A phenylalanine on a surface loop marks one edge of the binding site on the target, a GTP-dependent dephospho-CoA kinase from a Candidatus Helarchaeota archaeon. Beside it lie two helices that mix nonpolar side chains with glutamates. The structures and outcomes described here are all computed, and none has been tested in the laboratory.

Target sequence: MEKRKHILRLTEELRIILKKPLGLLIEGTEKETTKKAVKLLDGKKPPLIVAVGDVCVRSLLQRNVKLDVSIIDGKTLRTSNEVVDVPADISLEVENPQGYLVPEVWDNIKKAYKSRIRTEIFVKGEEDLLTLPCVLLAPLKSIVFYGQPSIPSFNMTTGLVMITVTKDKYTEFEEYLNAMEIVDKI

Starting binder sequence: MSDDDDDDDDDSEAERASRRRIIEILKKFDDGDLDDDDLIDELEEGTRSAKGANNKSRKLWKILLRRFQDGMTSEEVKDLLEDRLKLLDRRRRQ

This is the structural model for those sequences.
Amino acid sequence: MEKRKHILRLTEELRIILKKPLGLLIEGTEKETTKKAVKLLDGKKPPLIVAVGDVCVRSLLQRNVKLDVSIIDGKTLRTSNEVVDVPADISLEVENPQGYLVPEVWDNIKKAYKSRIRTEIFVKGEEDLLTLPCVLLAPLKSIVFYGQPSIPSFNMTTGLVMITVTKDKYTEFEEYLNAMEIVDKI
Amino acid sequence: MSDDDDDDDDDSEAERASRRRIIEILKKFDDGDLDDDDLIDELEEGTRSAKGANNKSRKLWKILLRRFQDGMTSEEVKDLLEDRLKLLDRRRRQ
């Protein structure tokens, strides 16, 4: 079934299940997590390095990690006293309402991945769910980073999640996609 | 039609069954009667008891089983089941 052609809604039930990290959780401050991320990247040659979320993108860029694709919504970067340029040659824009995954997201990420130059995707709405297509469309051995917020009810501290794209991750993330609801309109 | 008025079909029955199973599992956690192999068995039974390939409850049980087998701790599973029970209880009060 071609779920990617439909508007998908994240149910509250699935949101509960997905609260736990979807990859290796690196706990700590921004400085400690990015320092460890750089060490984990040492000696690896991922086809793509992707970062989802304004804080995640900023912190990795401050460590001179070369991001192939950055996915931001601009809210955190615009509200800080620091202005961080995302080094990108192309900027794409997509609307993705909170709690949904729209078909246009897939086309934008495909375009970014094929561009072969540094690309930023600016999301009007919420970028969190774009981690799913970022992993599903990435070549094997690519790395996708996203930020883990503090979740006190789960005793979860703030951290950085590092997803290594594997065949098992394709299967896992396809299951998440299949558990989302198909809707006709937002 | 799945408005909140009149949904006494397979989805409602699957949710009630899931609610009952969650309660049973949480009791076993509280009693200290649930090791990791026991938890796998309970999650597998959740998957089997929710019939239908497109059954929403079945998909959720399958995802939870995969996450546990992939390294989620039993305490994390317990936390997720408690949150799920709270959601299901909210729906019953309506």

The 94-residue minibinder meets the site mainly through helices 3 and 4. Each candidate is compared with the parent sequence, the best design up to that point. Mutations are always in the binder, and the residues they contact belong to the target.

The first candidate changes arginine 67 to methionine. In helix 3, Arg67 hydrogen bonds to the target backbone at Ile17, Lys20 and Pro21 and rests against Lys20. Predicted binding is much weaker, and the binder has no reliable placement. Methionine cannot donate these hydrogen bonds, which probably anchor the helix.

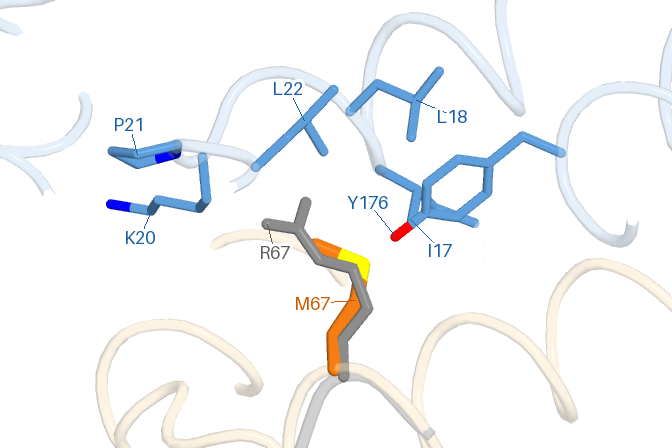
Arginine 67 to methionine, overlaid on the parent pose, with the old side chain gray, the new one orange and target residues, including Ile17, Lys20 and Pro21, blue. The close-ups each come from a single predicted structure, whose polar contacts are dashed; the text counts only contacts that most of the models share.

The next mutation, lysine 62 to tyrosine, replaces a helix 3 residue that only grazes the target's Glu175. It is predicted to destabilize the complex greatly, leaving the binding mode uncertain. So faint an original contact does not explain the loss.

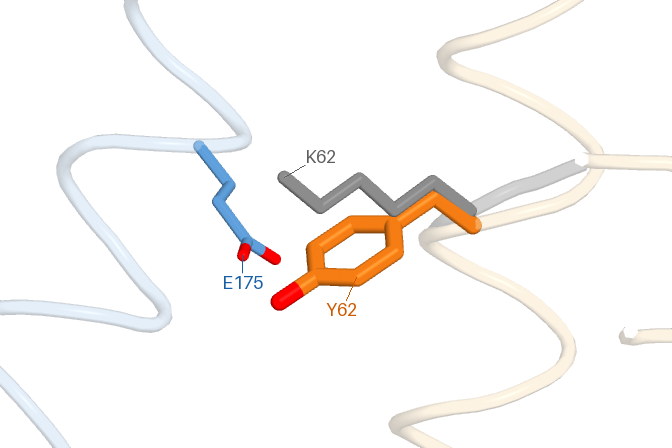
Lysine 62 to tyrosine, overlaid on the parent pose, beside target Glu175.

Lysine 62 to histidine puts a smaller ring at the same position near Glu175. This candidate also underperforms badly in silico and yields no dependable pose. Both rings give up a flexible, positive side chain, which may suit this acidic part of the target.

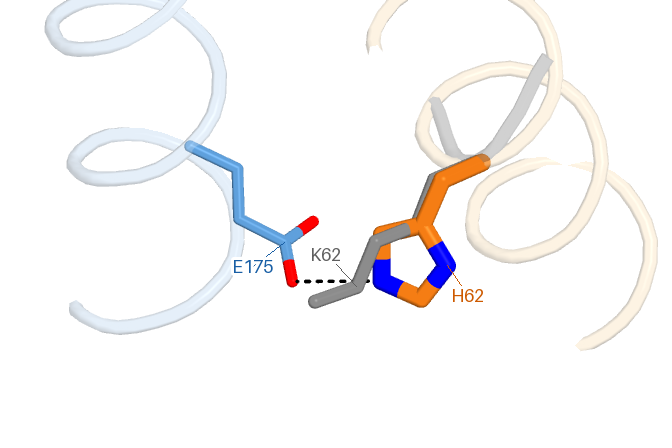
Lysine 62 to histidine beside target Glu175.

Another candidate combines isoleucine 63 to lysine with aspartate 79 to glutamate. Ile63 in helix 3 lies against the target's Glu175 and Tyr176, and Asp79 in helix 4 against Phe154. The pair is expected to give a weaker binder, whose position is unresolved. Burying a lysine charge could be costly, although this candidate cannot separate the two mutations.

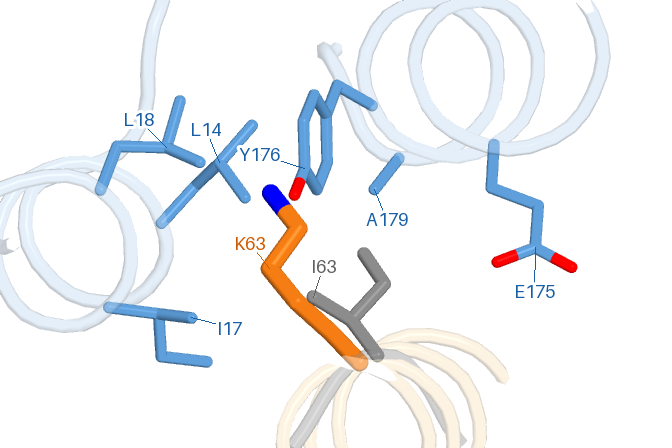
Isoleucine 63 to lysine, overlaid on the parent pose, near target Ile17, Glu175 and Tyr176.

Glutamate 76 to glutamine neutralizes a helix 4 residue that leans on the target's Lys20. Predicted binding is essentially unchanged. Gln76 only brushes Lys20, and the binder's Asp83 loses its salt bridge to Lys19, suggesting that neither contact contributes much.

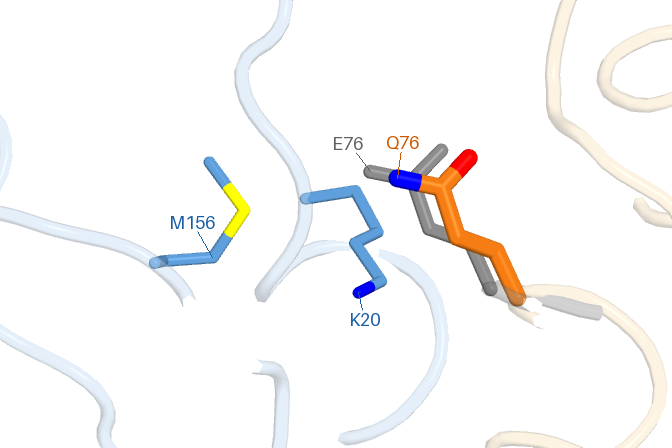
Glutamate 76 to glutamine near target Lys20 and Met156.

Arginine 67 to methionine returns, now with leucine 80 to isoleucine. Arg67 supplies the backbone hydrogen bonds, while Leu80 in helix 4 covers the target's Ile16, Ile17 and Phe154. The candidate is expected to be a far weaker binder, and no credible pose emerges. Met67 alone has a similar effect, so this result says little about Ile80.

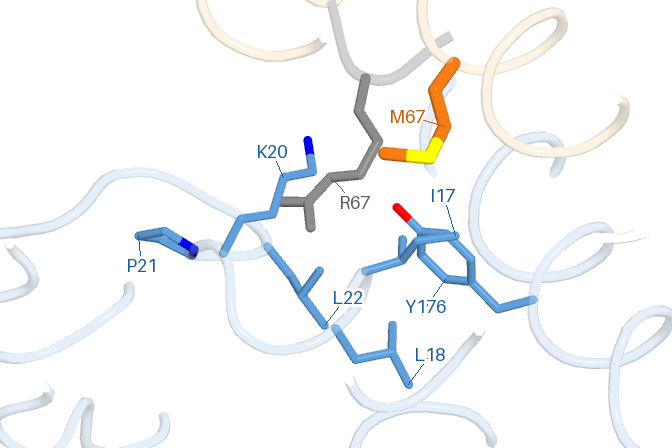
Arginine 67 to methionine near target Ile17, Lys20 and Pro21.

Two helix 4 mutations follow, glutamate 75 to glutamine and aspartate 83 to glutamate. Glu75 makes no steady contact, whereas Asp83 touches the target's Ile16 and Phe154 and pairs with Lys19. Together they are predicted to stabilize the complex, and both enter the parent sequence. Gln75 stays clear of the target, and Glu83 keeps the nonpolar contacts without the salt bridge. In helix 3, Arg66 now reaches the target's Thr171 and Arg67 hydrogen bonds to Tyr176. The binder may be better seated, but neither mutation can be credited alone.

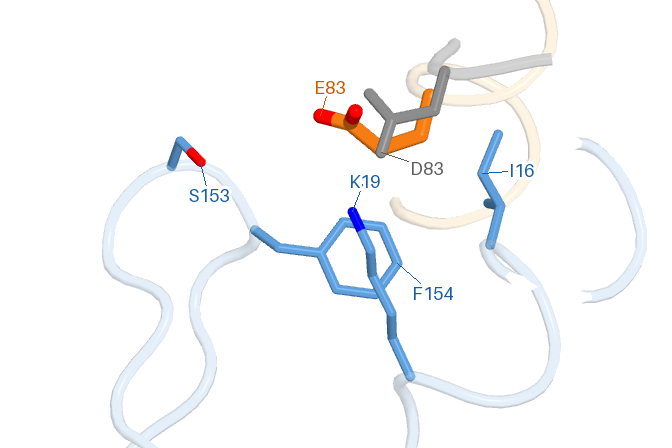
Aspartate 83 to glutamate near target Ile16, Lys19 and Phe154.

The next candidate carries glutamate 15 to methionine, arginine 67 to asparagine and aspartate 79 to isoleucine. Glu15 in helix 1 sits near the like charge of the target's Glu13, Arg67 bonds to the backbone and Tyr176, and Asp79 now forms a salt bridge with Lys20. Predicted binding is far weaker, with no trustworthy arrangement of the chains. Asparagine is probably too short to stand in for arginine, though the other mutations may contribute.

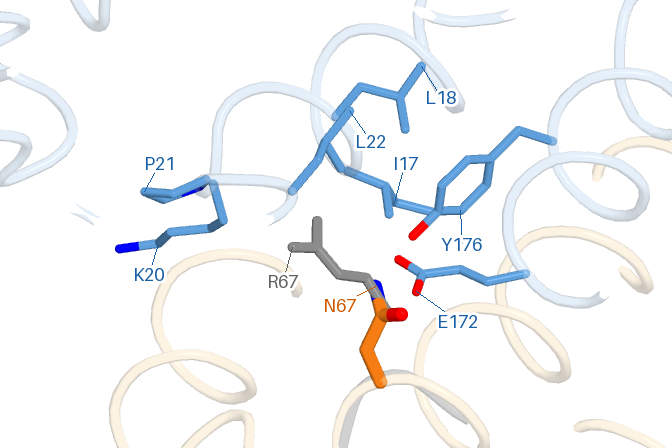
Arginine 67 to asparagine, overlaid on the parent pose, near target Ile17, Lys20, Pro21 and Tyr176.

Leucine 60 to isoleucine reshapes a helix 3 side chain that sits against the target's Glu13, Leu14 and Ile17. The candidate outperforms in silico and becomes the parent sequence. Ile60 retains Glu13 and Ile17 but no longer touches Leu14. Its branching may fit the target helix better, although the contacts show no clear gain.

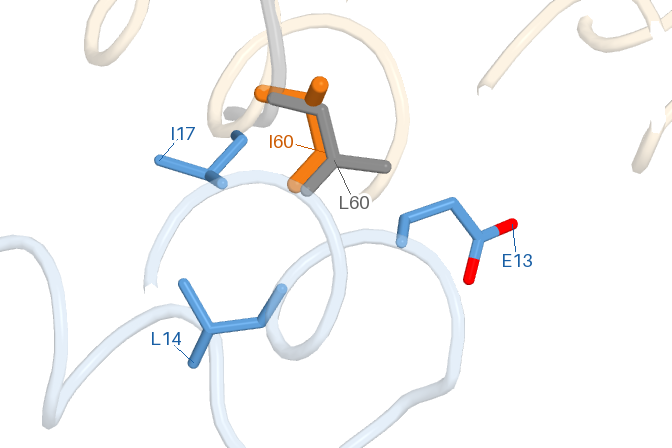
Leucine 60 to isoleucine against target Glu13, Leu14 and Ile17.

Arginine 84 to leucine alters helix 4. Arg84 forms a salt bridge with the target's Glu13 in the starting design, but in the current parent it only skims Glu13 and Ile16. Predicted binding is stronger, and the mutation is kept. Leu84 settles against both residues, so a compact nonpolar group appears more useful here than a loosely engaged charge.

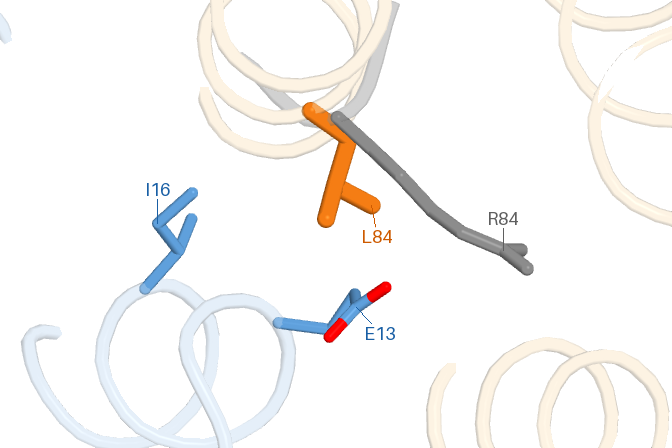
Arginine 84 to leucine against target Glu13 and Ile16.

A further candidate joins glutamate 15 to aspartate, arginine 58 to tyrosine and leucine 80 to isoleucine. Glu15 lies near the target's Glu13, Arg58 in helix 3 has no lasting contact, and Leu80 touches Ile16, Ile17, Lys20 and Phe154. The result is expected to be a stronger binder, and all three mutations carry forward. Asp15 remains near Glu13, Tyr58 makes no steady contact, and Ile80 gives up only Ile16. Elsewhere, Ile60 reaches Leu14, Arg67 gains a salt bridge to Glu172 and Asp79 rests on Lys20, while the binder's Leu64 leaves Ile17. The benefit may come from this broader adjustment and cannot be assigned to one mutation.

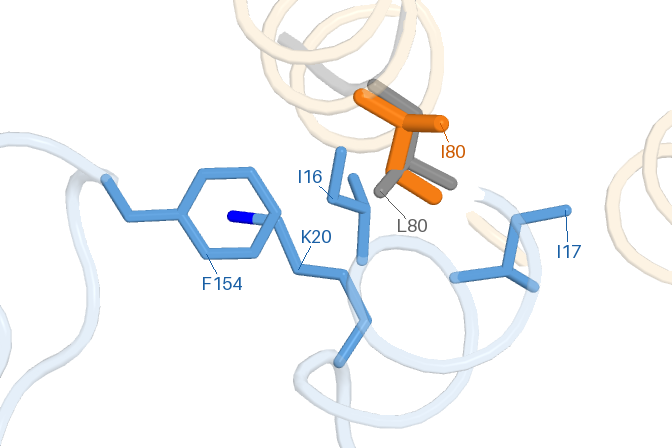
Leucine 80 to isoleucine near target Ile16, Ile17, Lys20 and Phe154.

Isoleucine 63 to tryptophan enlarges a residue now nestled among the target's Ile17, Glu175 and Tyr176. The mutation is predicted to destabilize the complex severely. Trp63 contacts Leu14, Ile17 and Ala179 instead, and the binder's Lys59 no longer lies against Asn178 and Ala179. The ring is probably too bulky for the space between the target helices.

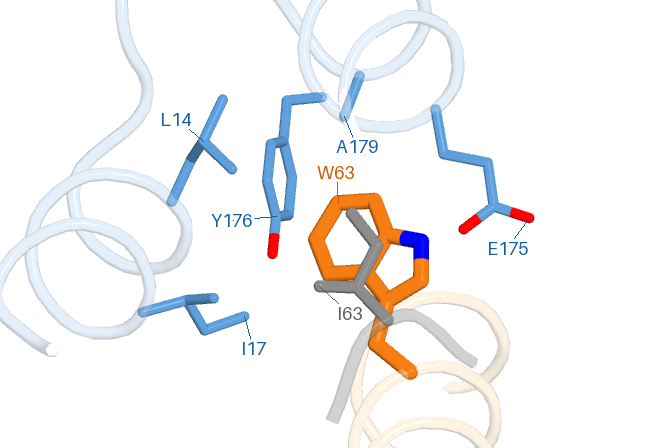
Isoleucine 63 to tryptophan among target Leu14, Ile17, Glu175, Tyr176 and Ala179.

Glutamate 76 to glutamine is tested again in the current parent, where Glu76 still rests on the target's Lys20. The two perform about equally in silico. Gln76 keeps that contact, while Lys59 loses its packing with Asn178 and Arg67 its salt bridge to Glu172. The charge at position 76 again seems dispensable, and the parent is retained.

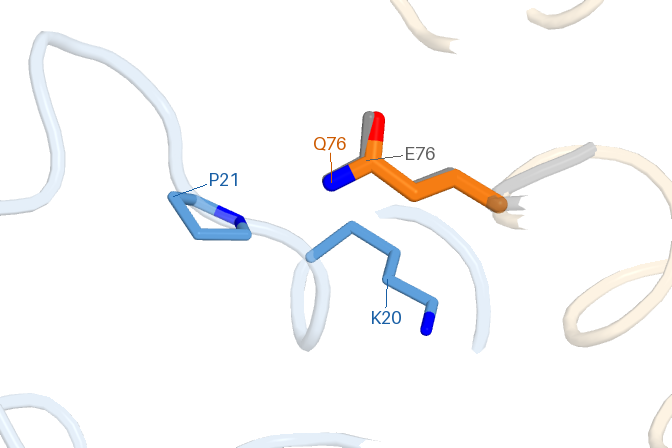
Glutamate 76 to glutamine near target Lys20 and Pro21.

Glutamate 76 to alanine is then paired with leucine 87 to glutamate. Glu76 touches the target's Lys20, and Leu87 in helix 4 spans Glu12, Glu13 and Ile16. Predicted binding is about the same, and neither mutation is adopted. Ala76 still meets Lys20, while Glu87 touches only Glu12, a like charge. Arg67 loses its packing with Tyr176, and the binder's Arg91 its salt bridge to Glu12. The contacts do not explain why these losses are tolerated.

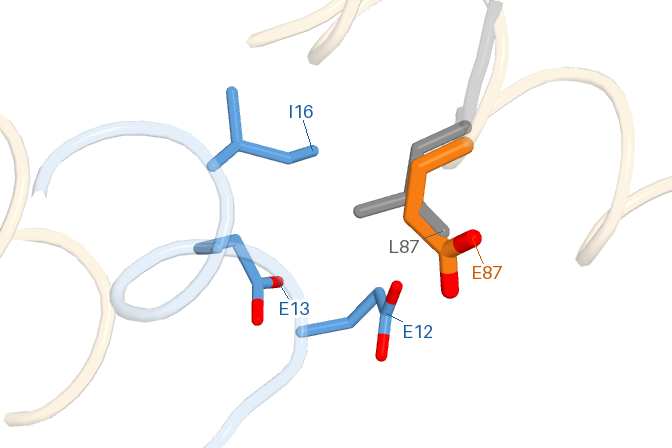
Leucine 87 to glutamate near target Glu12, Glu13 and Ile16.

Aspartate 79 to glutamate lengthens a side chain that touches the target's Lys20, Phe154 and Asn155, with a salt bridge to the first and a hydrogen bond to the last. The predicted stability of the complex holds level, so the parent stands. Glu79 preserves both polar bonds and the Phe154 contact. Either acid seems to serve, which points to Lys63 as the likelier cause of the earlier double mutant's loss.

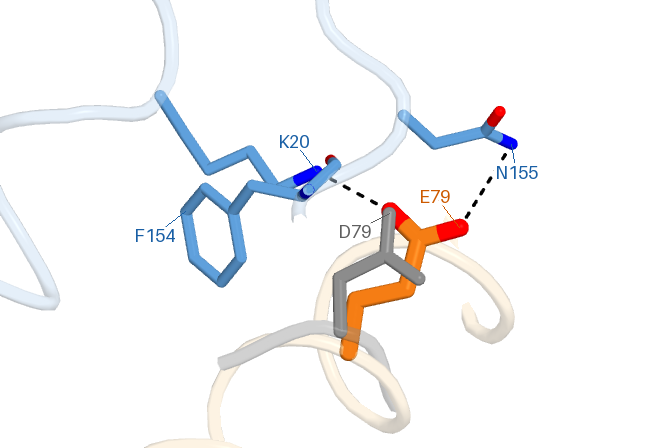
Aspartate 79 to glutamate near target Lys20, Phe154 and Asn155.

The best design overall carries Asp15, Tyr58, Ile60, Gln75, Ile80, Glu83 and Leu84. It is predicted to bind far more strongly than the starting design, with a confidently modelled interface.

Final binder sequence: MSDDDDDDDDDSEADRASRRRIIEILKKFDDGDLDDDDLIDELEEGTRSAKGANNKSYKIWKILLRRFQDGMTSQEVKDILEELLKLLDRRRRQ

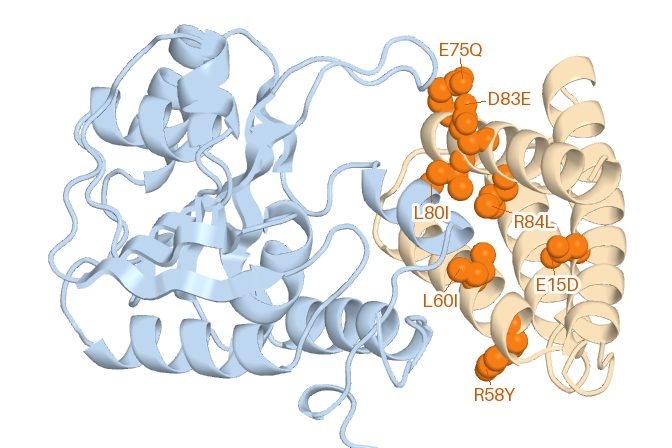
The final complex, with the target pale blue, the binder pale orange and side chains that differ from the start as orange spheres.

For this target, the predictions favor medium-sized aliphatic side chains over the patch formed by Leu14, Ile16, Ile17, Phe154 and Tyr176: isoleucine at binder positions 60, 63 and 80, and leucine at 84. They favor arginine at 67, bonding to the target backbone at Ile17 and Pro21 and to Tyr176, and lysine at 62, for reasons that remain unclear. Acids at 79 and 83 suit the edge around Phe154, while the binder's Lys56, Arg66 and Arg91 pair with target glutamates, though these three are untested by mutation. Positions 76 and, less certainly, 87 appear tolerant. The predictions argue against replacing Arg67, placing aromatic rings at 62, and introducing bulk or, probably, positive charge at 63.